The target is a MerR family transcriptional regulator from Campylobacterales, shown here as a sequence that may be one domain of the whole protein.

Target sequence: MALIDLNKPIIPLSSVAQMLSAKLRTLRMYDEKGLLPVHEVGKKLYSINDLRTIAFVHYLVSFKKVNANGVRFVLEMLNEHLDKEQREILLLSVEELIKKVSPKEIDEEVENF

Starting binder, 70 residues: MSKKELEEESDKLWKEFIELLLPLARRILKEYKEKGDIEKKKEFRRRFKEDMRDRADAIEEFEELEEELQ

Here is the predicted structure of the unmutated complex.
């Protein structure tokens, strides 16, 4: 979008939670474990492109029960080694799946994370 | 969408993800072998096997990849 920089960190975590149909508490737990993108010290704002990464984290934890160290490992591999176009395709597929999932079911799985 | 249908879509997505992940792992492990970075190779194997636990299918395919690179 010419009017919106997809990398500009302007979205608060509560809005990210609404966009992903996830509980804010769940995303705060990801943040406490160091799984969310960080752009500025002391500010917890996210870009539209960060939403895609956060959705993938949510999928890995809630559906596939990957532990925090495993999530970091996967994100490192994707960021450092995966072709940019393949990364976008994967993240879009994850976003579509997450939009279909009941928040109640996901949050129950994450409580034991 | 039913819980069963959602699990099937989740498993399909996981399979697509693993198909992308294994070629990356092959490249990384090959680089470590060529450089003689034994400790990095061991740590990469540990992270794949232990930190992605409860994913036996991914671990089995990764172990087959490791055998090819021996």
């Amino acid at each position: 979008m010419a009017l919106i920089d997809l990398n500009k960190p302007i979205i608060p975590l509560s809005s990210v939670a609404q966009m992903l149909s996830a509980k804010l508490r769940t995303l705060r737990m990801y943040d406490e474990k160091g799984l969310l993108p960080v752009h500025e010290v002391g500010k917890k704002l996210y870009s539209i492109n960060d939403l895609r990464t956060i959705a993938f984290v949510h999928y890995l934890v809630s559906f596939k029960k990957v532990n925090a160290n495993g999530v970091r490992f996967v994100l490192e591999m994707l960021n450092e080694h995966l072709d940019k176009e393949q990364r976008e395709i994967l993240l879009l597929s994850v976003e579509e799946l997450i939009k279909k999932v009941s928040p109640k079911e996901i949050d129950e799985e994450v409580e034991n994370f | 969408m039913s819980k069963k249908e959602l699990e099937e879509e989740s498993d399909k997505l996981w399979k697509e993800f693993i198909e992308l992940l294994l070629p990356l792992a092959r490249r990384i492990l090959k680089e470590y072998k060529e450089k003689g970075d034994i400790e990095k190779k061991k740590e990469f194997r540990r992270r794949f096997k232990e930190d992605m636990r409860d994913r036996a299918d991914a671990i089995e395919e990764f172990e087959e990849l490791e055998e090819e690179l021996q």

Every structure and every change in binding described here was computed, not measured in a laboratory.

The starting design was the first incumbent, and the first mutation tried on it was L21V, in the binder's first helix. When introduced into this binder, L21V was predicted to impair binding to the target severely. In the incumbent, Leu21 rested against the target's Met77, one greasy side chain against another. Valine is greasy too, but shorter, and the model found no placement of the variant that it could trust. A likely reason is that valine filled less of the space beside Met77. The starting design remained the incumbent.

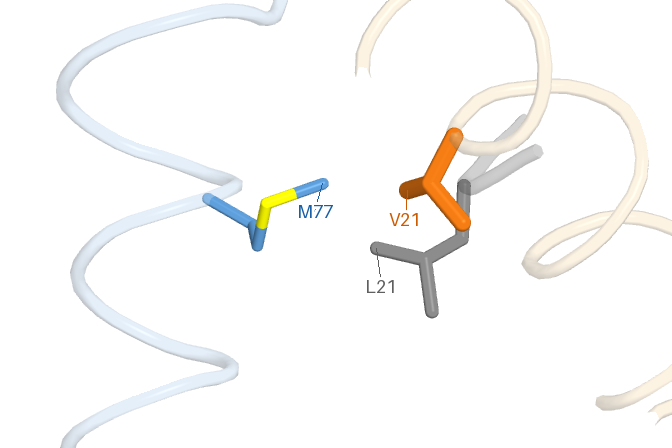
L21V in close-up, with the old side chain in gray, the new one in orange and the target's Met77 in blue. These views use one predicted model apiece and draw its polar contacts as dashes; the discussion ignores those that don't recur across predictions.

The next design carried L13K, two helical turns before Leu21. Change: L13K. Predicted effect on the binder's hold on the target: looser, by a clear margin. Leu13 had been set among the target's Tyr59, Ser93, Val94 and Leu97. The lysine kept contact with Leu97 but otherwise lay against the target's Lys100. Elsewhere, the binder's Met1 lost its contact with Lys100, and the backbone of Trp14 lost its hydrogen bond to Tyr59. The probable fault was charge: lysine brought a positive group to a largely greasy patch, close to another lysine. The incumbent was unchanged.

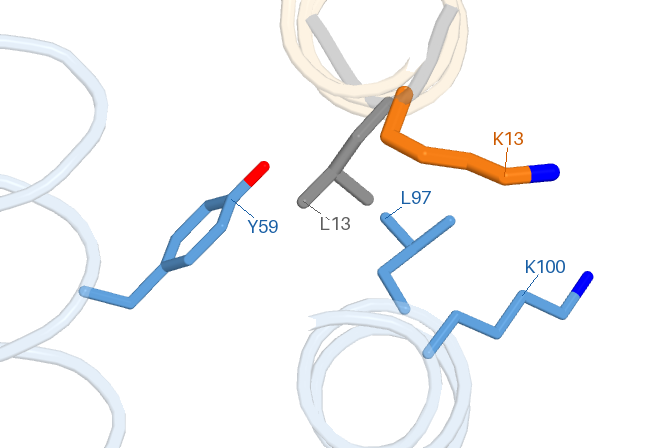
L13K in close-up, the old binder laid onto the new pose, with the target's Tyr59, Leu97 and Lys100.

F17H changed an aromatic residue in the middle of the same helix. The predicted binding outcome for F17H, with the incumbent as the point of comparison, was a heavy loss. Phe17 had been surrounded by the target's Phe56, Val74, Leu78 and Leu90, all of them greasy. Histidine is also aromatic, but it is smaller and more polar, and the variant was left without a dependable modelled pose. The inference is that this pocket had little use for a polar ring. The starting design was kept.

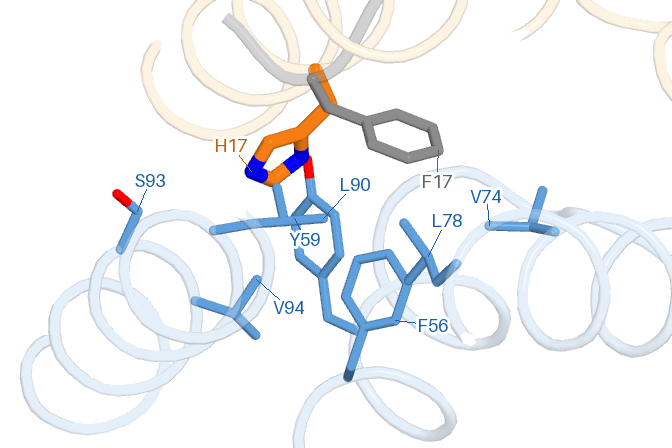
F17H in close-up, with the target's Phe56, Tyr59, Val74, Leu78, Leu90, Ser93 and Val94.

R27M replaced a charged residue further along the first helix with a greasy one of similar length. For the R27M variant, the predicted binding affinity declined sharply. The side chain of Arg27 had formed a hydrogen bond to the backbone of the target's His81. Methionine could not replace that bond, and no pose of the variant earned the model's confidence. Loss of the polar, charged group is the simplest explanation, though without a reliable pose it remains a tentative one. The mutation was not carried forward.

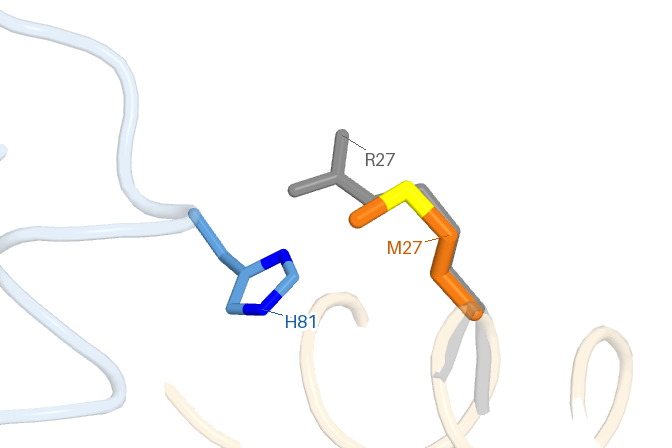
R27M in close-up, the variant laid onto the earlier design's pose, with the target's His81.

The same position was then given a different long side chain, in R27K. When introduced into the incumbent, R27K had no predicted effect on binding to the target. This was despite the loss of the hydrogen bond to the backbone of His81: Lys27 made no lasting contact of its own, and the neighboring Ile28 lost its contact with the target's Met77. Lysine did, however, keep arginine's positive charge, which methionine had removed. Charge may therefore have mattered more here than that one hydrogen bond. With nothing gained, the starting design stayed in place.

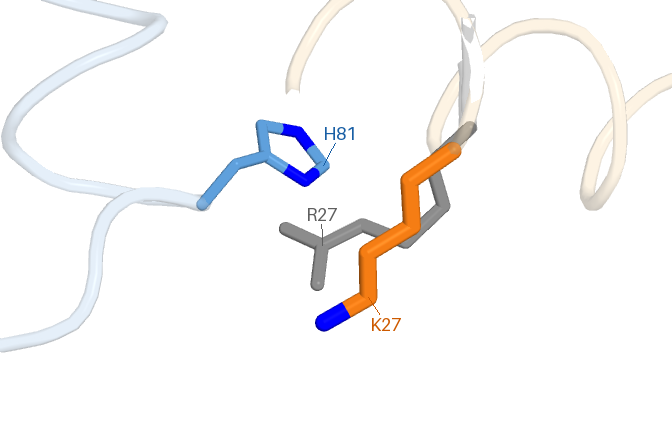
R27K in close-up, with the target's His81.

L24A trimmed a leucine in the first helix down to a single methyl group. Change: L24A. Predicted effect on the binder's hold on the target: tighter, by a plain margin. The contacts did not explain why. Leu24 had packed against the target's His81 and Leu82, whereas Ala24 made only slight contact with Met77 and His81. Other contacts disappeared as well: the hydrogen bond from the side chain of Ser10 to Lys64, the packing of Leu13 on Leu97, and that of Arg55 on Lys64. The prediction favored a small residue here, but the cause was not visible in the model. L24A was carried forward, and the design containing it became the incumbent.

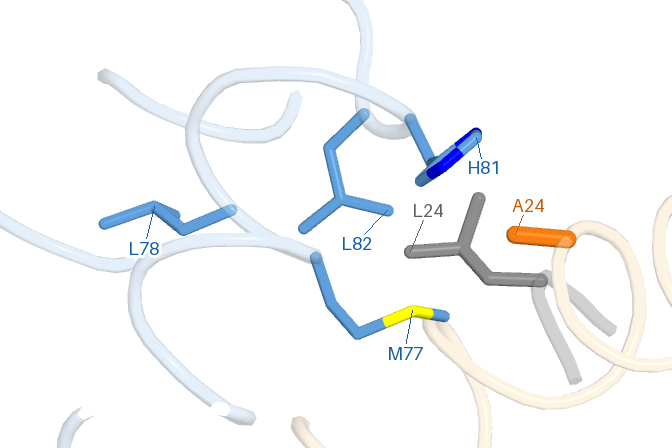
L24A in close-up, with the target's Met77, Leu78, His81 and Leu82.

R47Y was made on this new incumbent, in the binder's second helix. The predicted binding outcome for R47Y, with the incumbent as the point of comparison, was a heavy loss. Arg47 had done two jobs, lying against the target's Phe73 and forming a salt bridge with Glu76. Tyrosine kept the first and gave up the second. There were gains nearby, since Trp14 packed on Tyr59 and Asp51 formed hydrogen bonds to Asn67, but they did not rescue the prediction. The missing partner for Glu76's negative charge probably weighed most. The L24A design remained the incumbent.

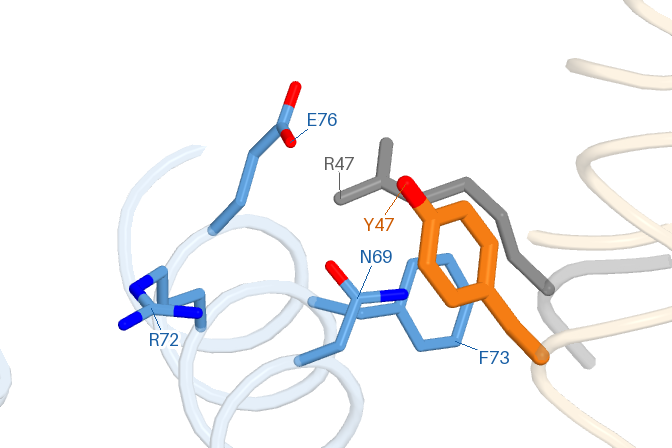
R47Y in close-up, with the target's Asn69, Arg72, Phe73 and Glu76.

M52S exchanged a long, greasy side chain near the end of the second helix for a short, polar one. For the M52S variant, the predicted binding affinity declined clearly. Met52 had packed against the target's Phe73 and Val74; Ser52 held on to neither. Trp14 gained a contact with Tyr59, evidently too little to compensate. Serine was probably too small and too polar to take over methionine's place against two greasy neighbors. The incumbent was retained.

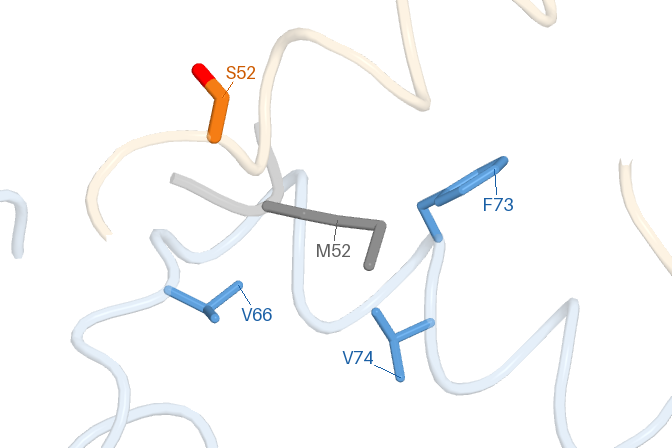
M52S in close-up, with the target's Val66, Phe73 and Val74.

R53E reversed the charge of a residue in the loop that follows the second helix. When introduced into the incumbent, R53E had no predicted effect on binding to the target. The side chain of Arg53 had formed a hydrogen bond to the backbone of the target's Lys65 and had lain against Lys65 and Val66. Glu53 kept none of this. At the same time, the side chain of the binder's Arg55 picked up a hydrogen bond to the backbone of Lys64, which may have offset the loss. The mutation was left out, and the L24A design stayed the incumbent.

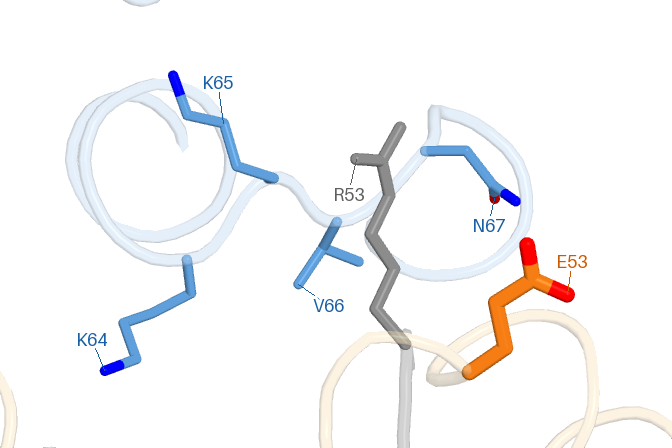
R53E in close-up, with the target's Lys64, Lys65, Val66 and Asn67.

F44K put a charged residue in place of an aromatic one in the second helix. Change: F44K. Predicted effect on the binder's hold on the target: much looser. Phe44 had packed on the target's Phe73 and Met77. With lysine there, the model could not settle on a trustworthy arrangement of the two proteins. It seems likely that a charged side chain was a poor replacement for a greasy ring against those two residues. The incumbent did not change.

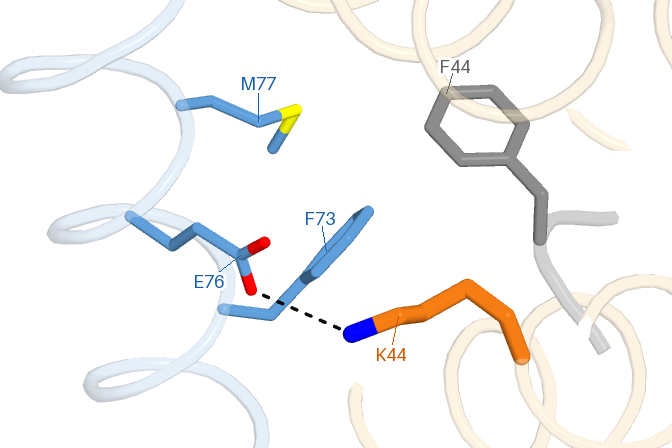
F44K in close-up, with the target's Phe73, Glu76 and Met77.

P23I altered a residue of the first helix that had made no lasting contact with the target. The predicted binding outcome for P23I, with the incumbent as the point of comparison, was a large gain. Ile23 packed on the target's Leu82, adding a greasy contact where proline had offered none, and this probably contributed. Other contacts appeared along the same helix: the side chain of Ser10 formed a hydrogen bond to Lys64, Leu13 packed on Leu97, and Phe17 packed on Leu78. The first two of these had vanished with L24A. P23I was carried forward, so the incumbent now held both L24A and P23I.

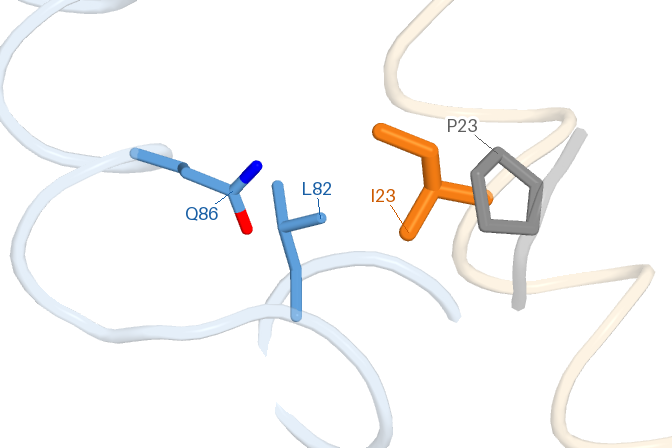
P23I in close-up, with the target's Leu82 and Gln86.

F17Y returned to the aromatic position in the first helix, this time adding only a hydroxyl group to the ring. For the F17Y variant, the predicted binding affinity declined sharply. Yet Tyr17 touched the same four target residues as Phe17 had: Phe56, Val74, Leu78 and Leu90. The recorded losses were elsewhere, where Leu6 no longer packed on Phe63 or Leu97, and Trp14 no longer packed on Val66. A plausible reading, consistent with the earlier histidine result, is that greasy surroundings disfavored any added polarity on the ring. The incumbent was kept.

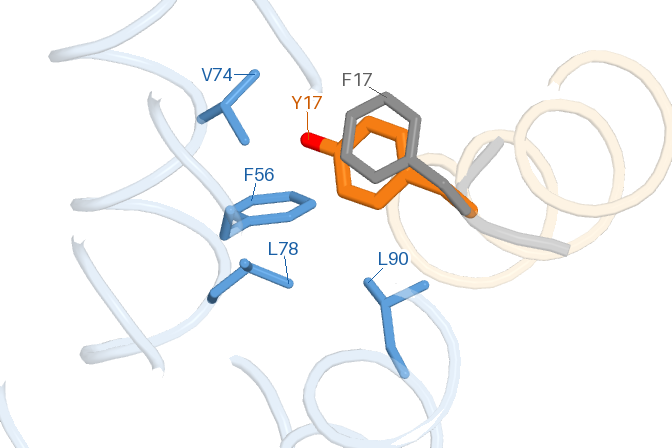
F17Y in close-up, with the target's Phe56, Val74, Leu78 and Leu90.

M52S was tried again, now in the presence of P23I. When introduced into this binder, M52S was predicted to impair binding to the target severely, a larger drop than it had shown before. Once more, serine failed to keep methionine's contacts with the target's Phe73 and Val74. Phe48 gained a contact with Met77, but three hydrogen bonds were lost: from the backbone of Asp51 to Asn67, from Asp54 to Asn67, and from the side chain of Arg55 to the backbone of Lys64. The shared feature of both tests was the loss of a greasy side chain from a greasy site, which remains the likeliest cause. The incumbent stood.

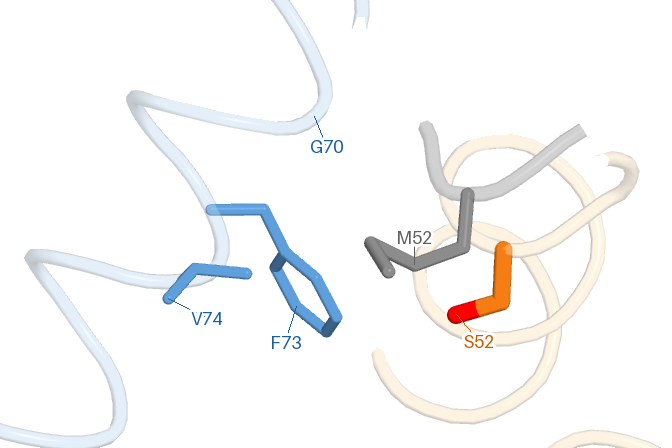
M52S in close-up, made on the design carrying P23I, with the target's Gly70, Phe73 and Val74.

R27I gave position 27 a greasy, branched side chain. Change: R27I. Predicted effect on the binder's hold on the target: much looser. In this incumbent, Arg27 not only formed a hydrogen bond to the backbone of His81 but also made a salt bridge with the target's Asp83. Isoleucine could do neither. The binder was modelled in a different pose, with Ile27 against Ser93, so the two sets of contacts cannot be compared closely. Loss of positive charge was again the likeliest common thread, since methionine had also fared badly and lysine had not. The mutation was set aside.

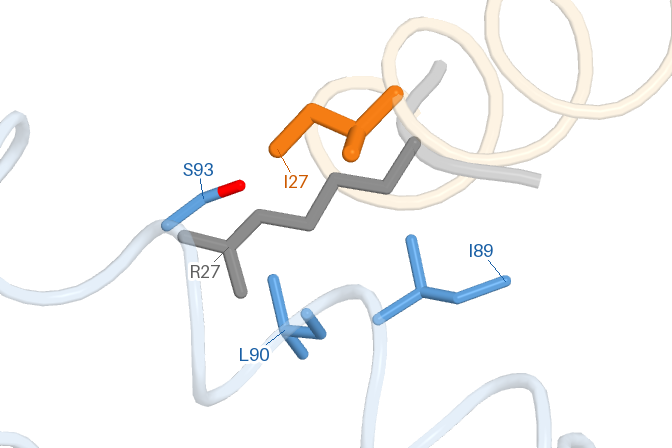
R27I in close-up, the old binder laid onto the new pose, with the target's Ile89, Leu90 and Ser93.

R53G removed the whole side chain from the loop position where glutamate had been tried. The predicted binding outcome for R53G, with the incumbent as the point of comparison, was a clear loss. The residue's own contacts explained little, because Arg53 now only grazed the target's Asn67. More changed at a distance: Glu9 gained a contact with Leu97, while Ser10 lost its hydrogen bond to Lys64, Leu13 its contact with Leu97, and Phe17 its contact with Leu78. Glycine is unusually flexible, and a looser loop may have been the problem. The incumbent was unchanged.

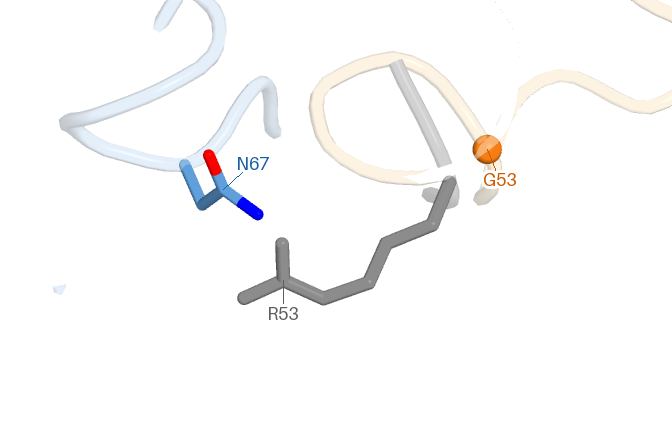
R53G in close-up, with the target's Asn67.

D51F placed a large aromatic ring near the end of the second helix. For the D51F variant, the predicted binding affinity declined sharply. Asp51 had lain against the target's Asn69 and Phe73, while its backbone formed hydrogen bonds to Asn67 and to the backbone of Gly70. Phe51 touched more of the target, packing on Val66, Gly70, Phe73 and Val74, but both hydrogen bonds were gone. So were Ser10's hydrogen bond to Lys64, Phe17's contact with Leu78 and Ile23's contact with Leu82. The extra greasy contact probably did not repay the lost hydrogen bonds. The incumbent was retained.

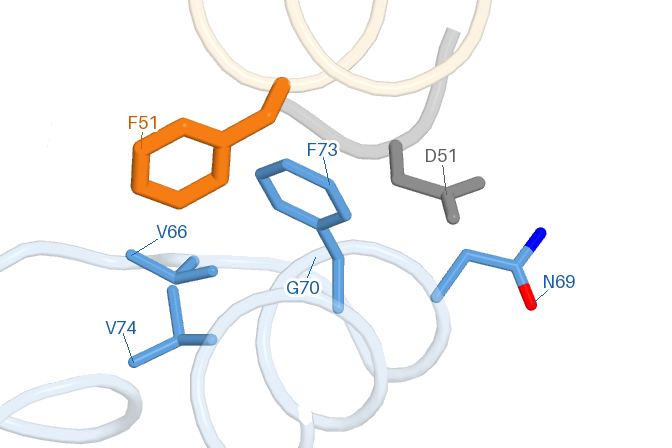
D51F in close-up, with the target's Val66, Asn69, Gly70, Phe73 and Val74.

D51S tested a small, polar side chain at the same position. When introduced into the incumbent, D51S was predicted to impair binding to the target, plainly but less severely than phenylalanine had. Ser51 still touched Phe73 but lost Asn69 and, like Phe51, both backbone hydrogen bonds. Ala24 gained a contact with Leu82, while Phe17 lost Leu78 and Met52 lost both Phe73 and Val74. Loss of the backbone hydrogen bonds was common to both replacements and may account for part of each decline. The incumbent was not replaced.

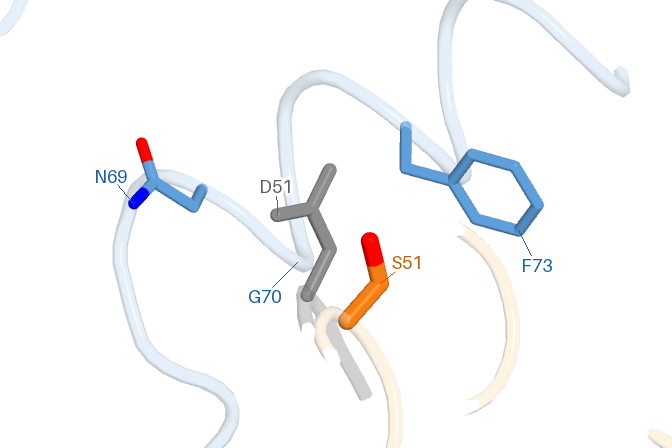
D51S in close-up, with the target's Asn69, Gly70 and Phe73.

The best design overall was therefore the starting binder with L24A and P23I, predicted to bind far better than the binder it came from.

Final binder: MSKKELEEESDKLWKEFIELLLIAARRILKEYKEKGDIEKKKEFRRRFKEDMRDRADAIEEFEELEEELQ

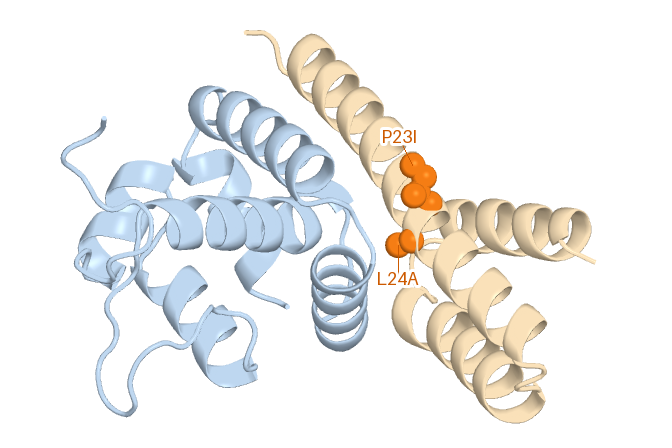
The whole final complex, with the target in pale blue, the binder in pale orange, and the side chains that differ from the start as orange spheres.

What the predictions favored on this target was a greasy core with charges placed around it. Position 17 of the binder called for phenylalanine itself, set among the target's Phe56, Val74, Leu78 and Leu90; both more polar rings fared far worse. Leucine was preferred at 13 and 21, phenylalanine at 44 and methionine at 52, against a surface that included Val94, Leu97, Phe73, Val74 and Met77. Lysine at 13 or 44, serine at 52 and even the modest shortening to valine at 21 were all predicted to cost binding.

Charge mattered at two positions in particular. Position 47 favored arginine, which could pair with the target's Glu76 while lying against Phe73. Position 27 favored a long, positively charged side chain near His81 and Asp83: lysine was tolerated, but methionine and isoleucine were not. Position 51 favored aspartate over both a bulky ring and a small serine, perhaps because the nearby backbone hydrogen bonds survived only with aspartate.

Two positions offered room for improvement. Isoleucine at 23 was favored over proline, probably in part for its contact with Leu82, and alanine at 24 was favored over leucine for reasons the contacts did not reveal. In the loop, position 53 accepted glutamate before P23I was present but did not favor glycine after it, so its own contacts seemed less important than keeping a side chain there. For a new binder, the predictions favor filling the greasy groove closely, matching Glu76 and the His81–Asp83 region with positive charge, and avoiding polar or charged groups where the target offers only greasy neighbors.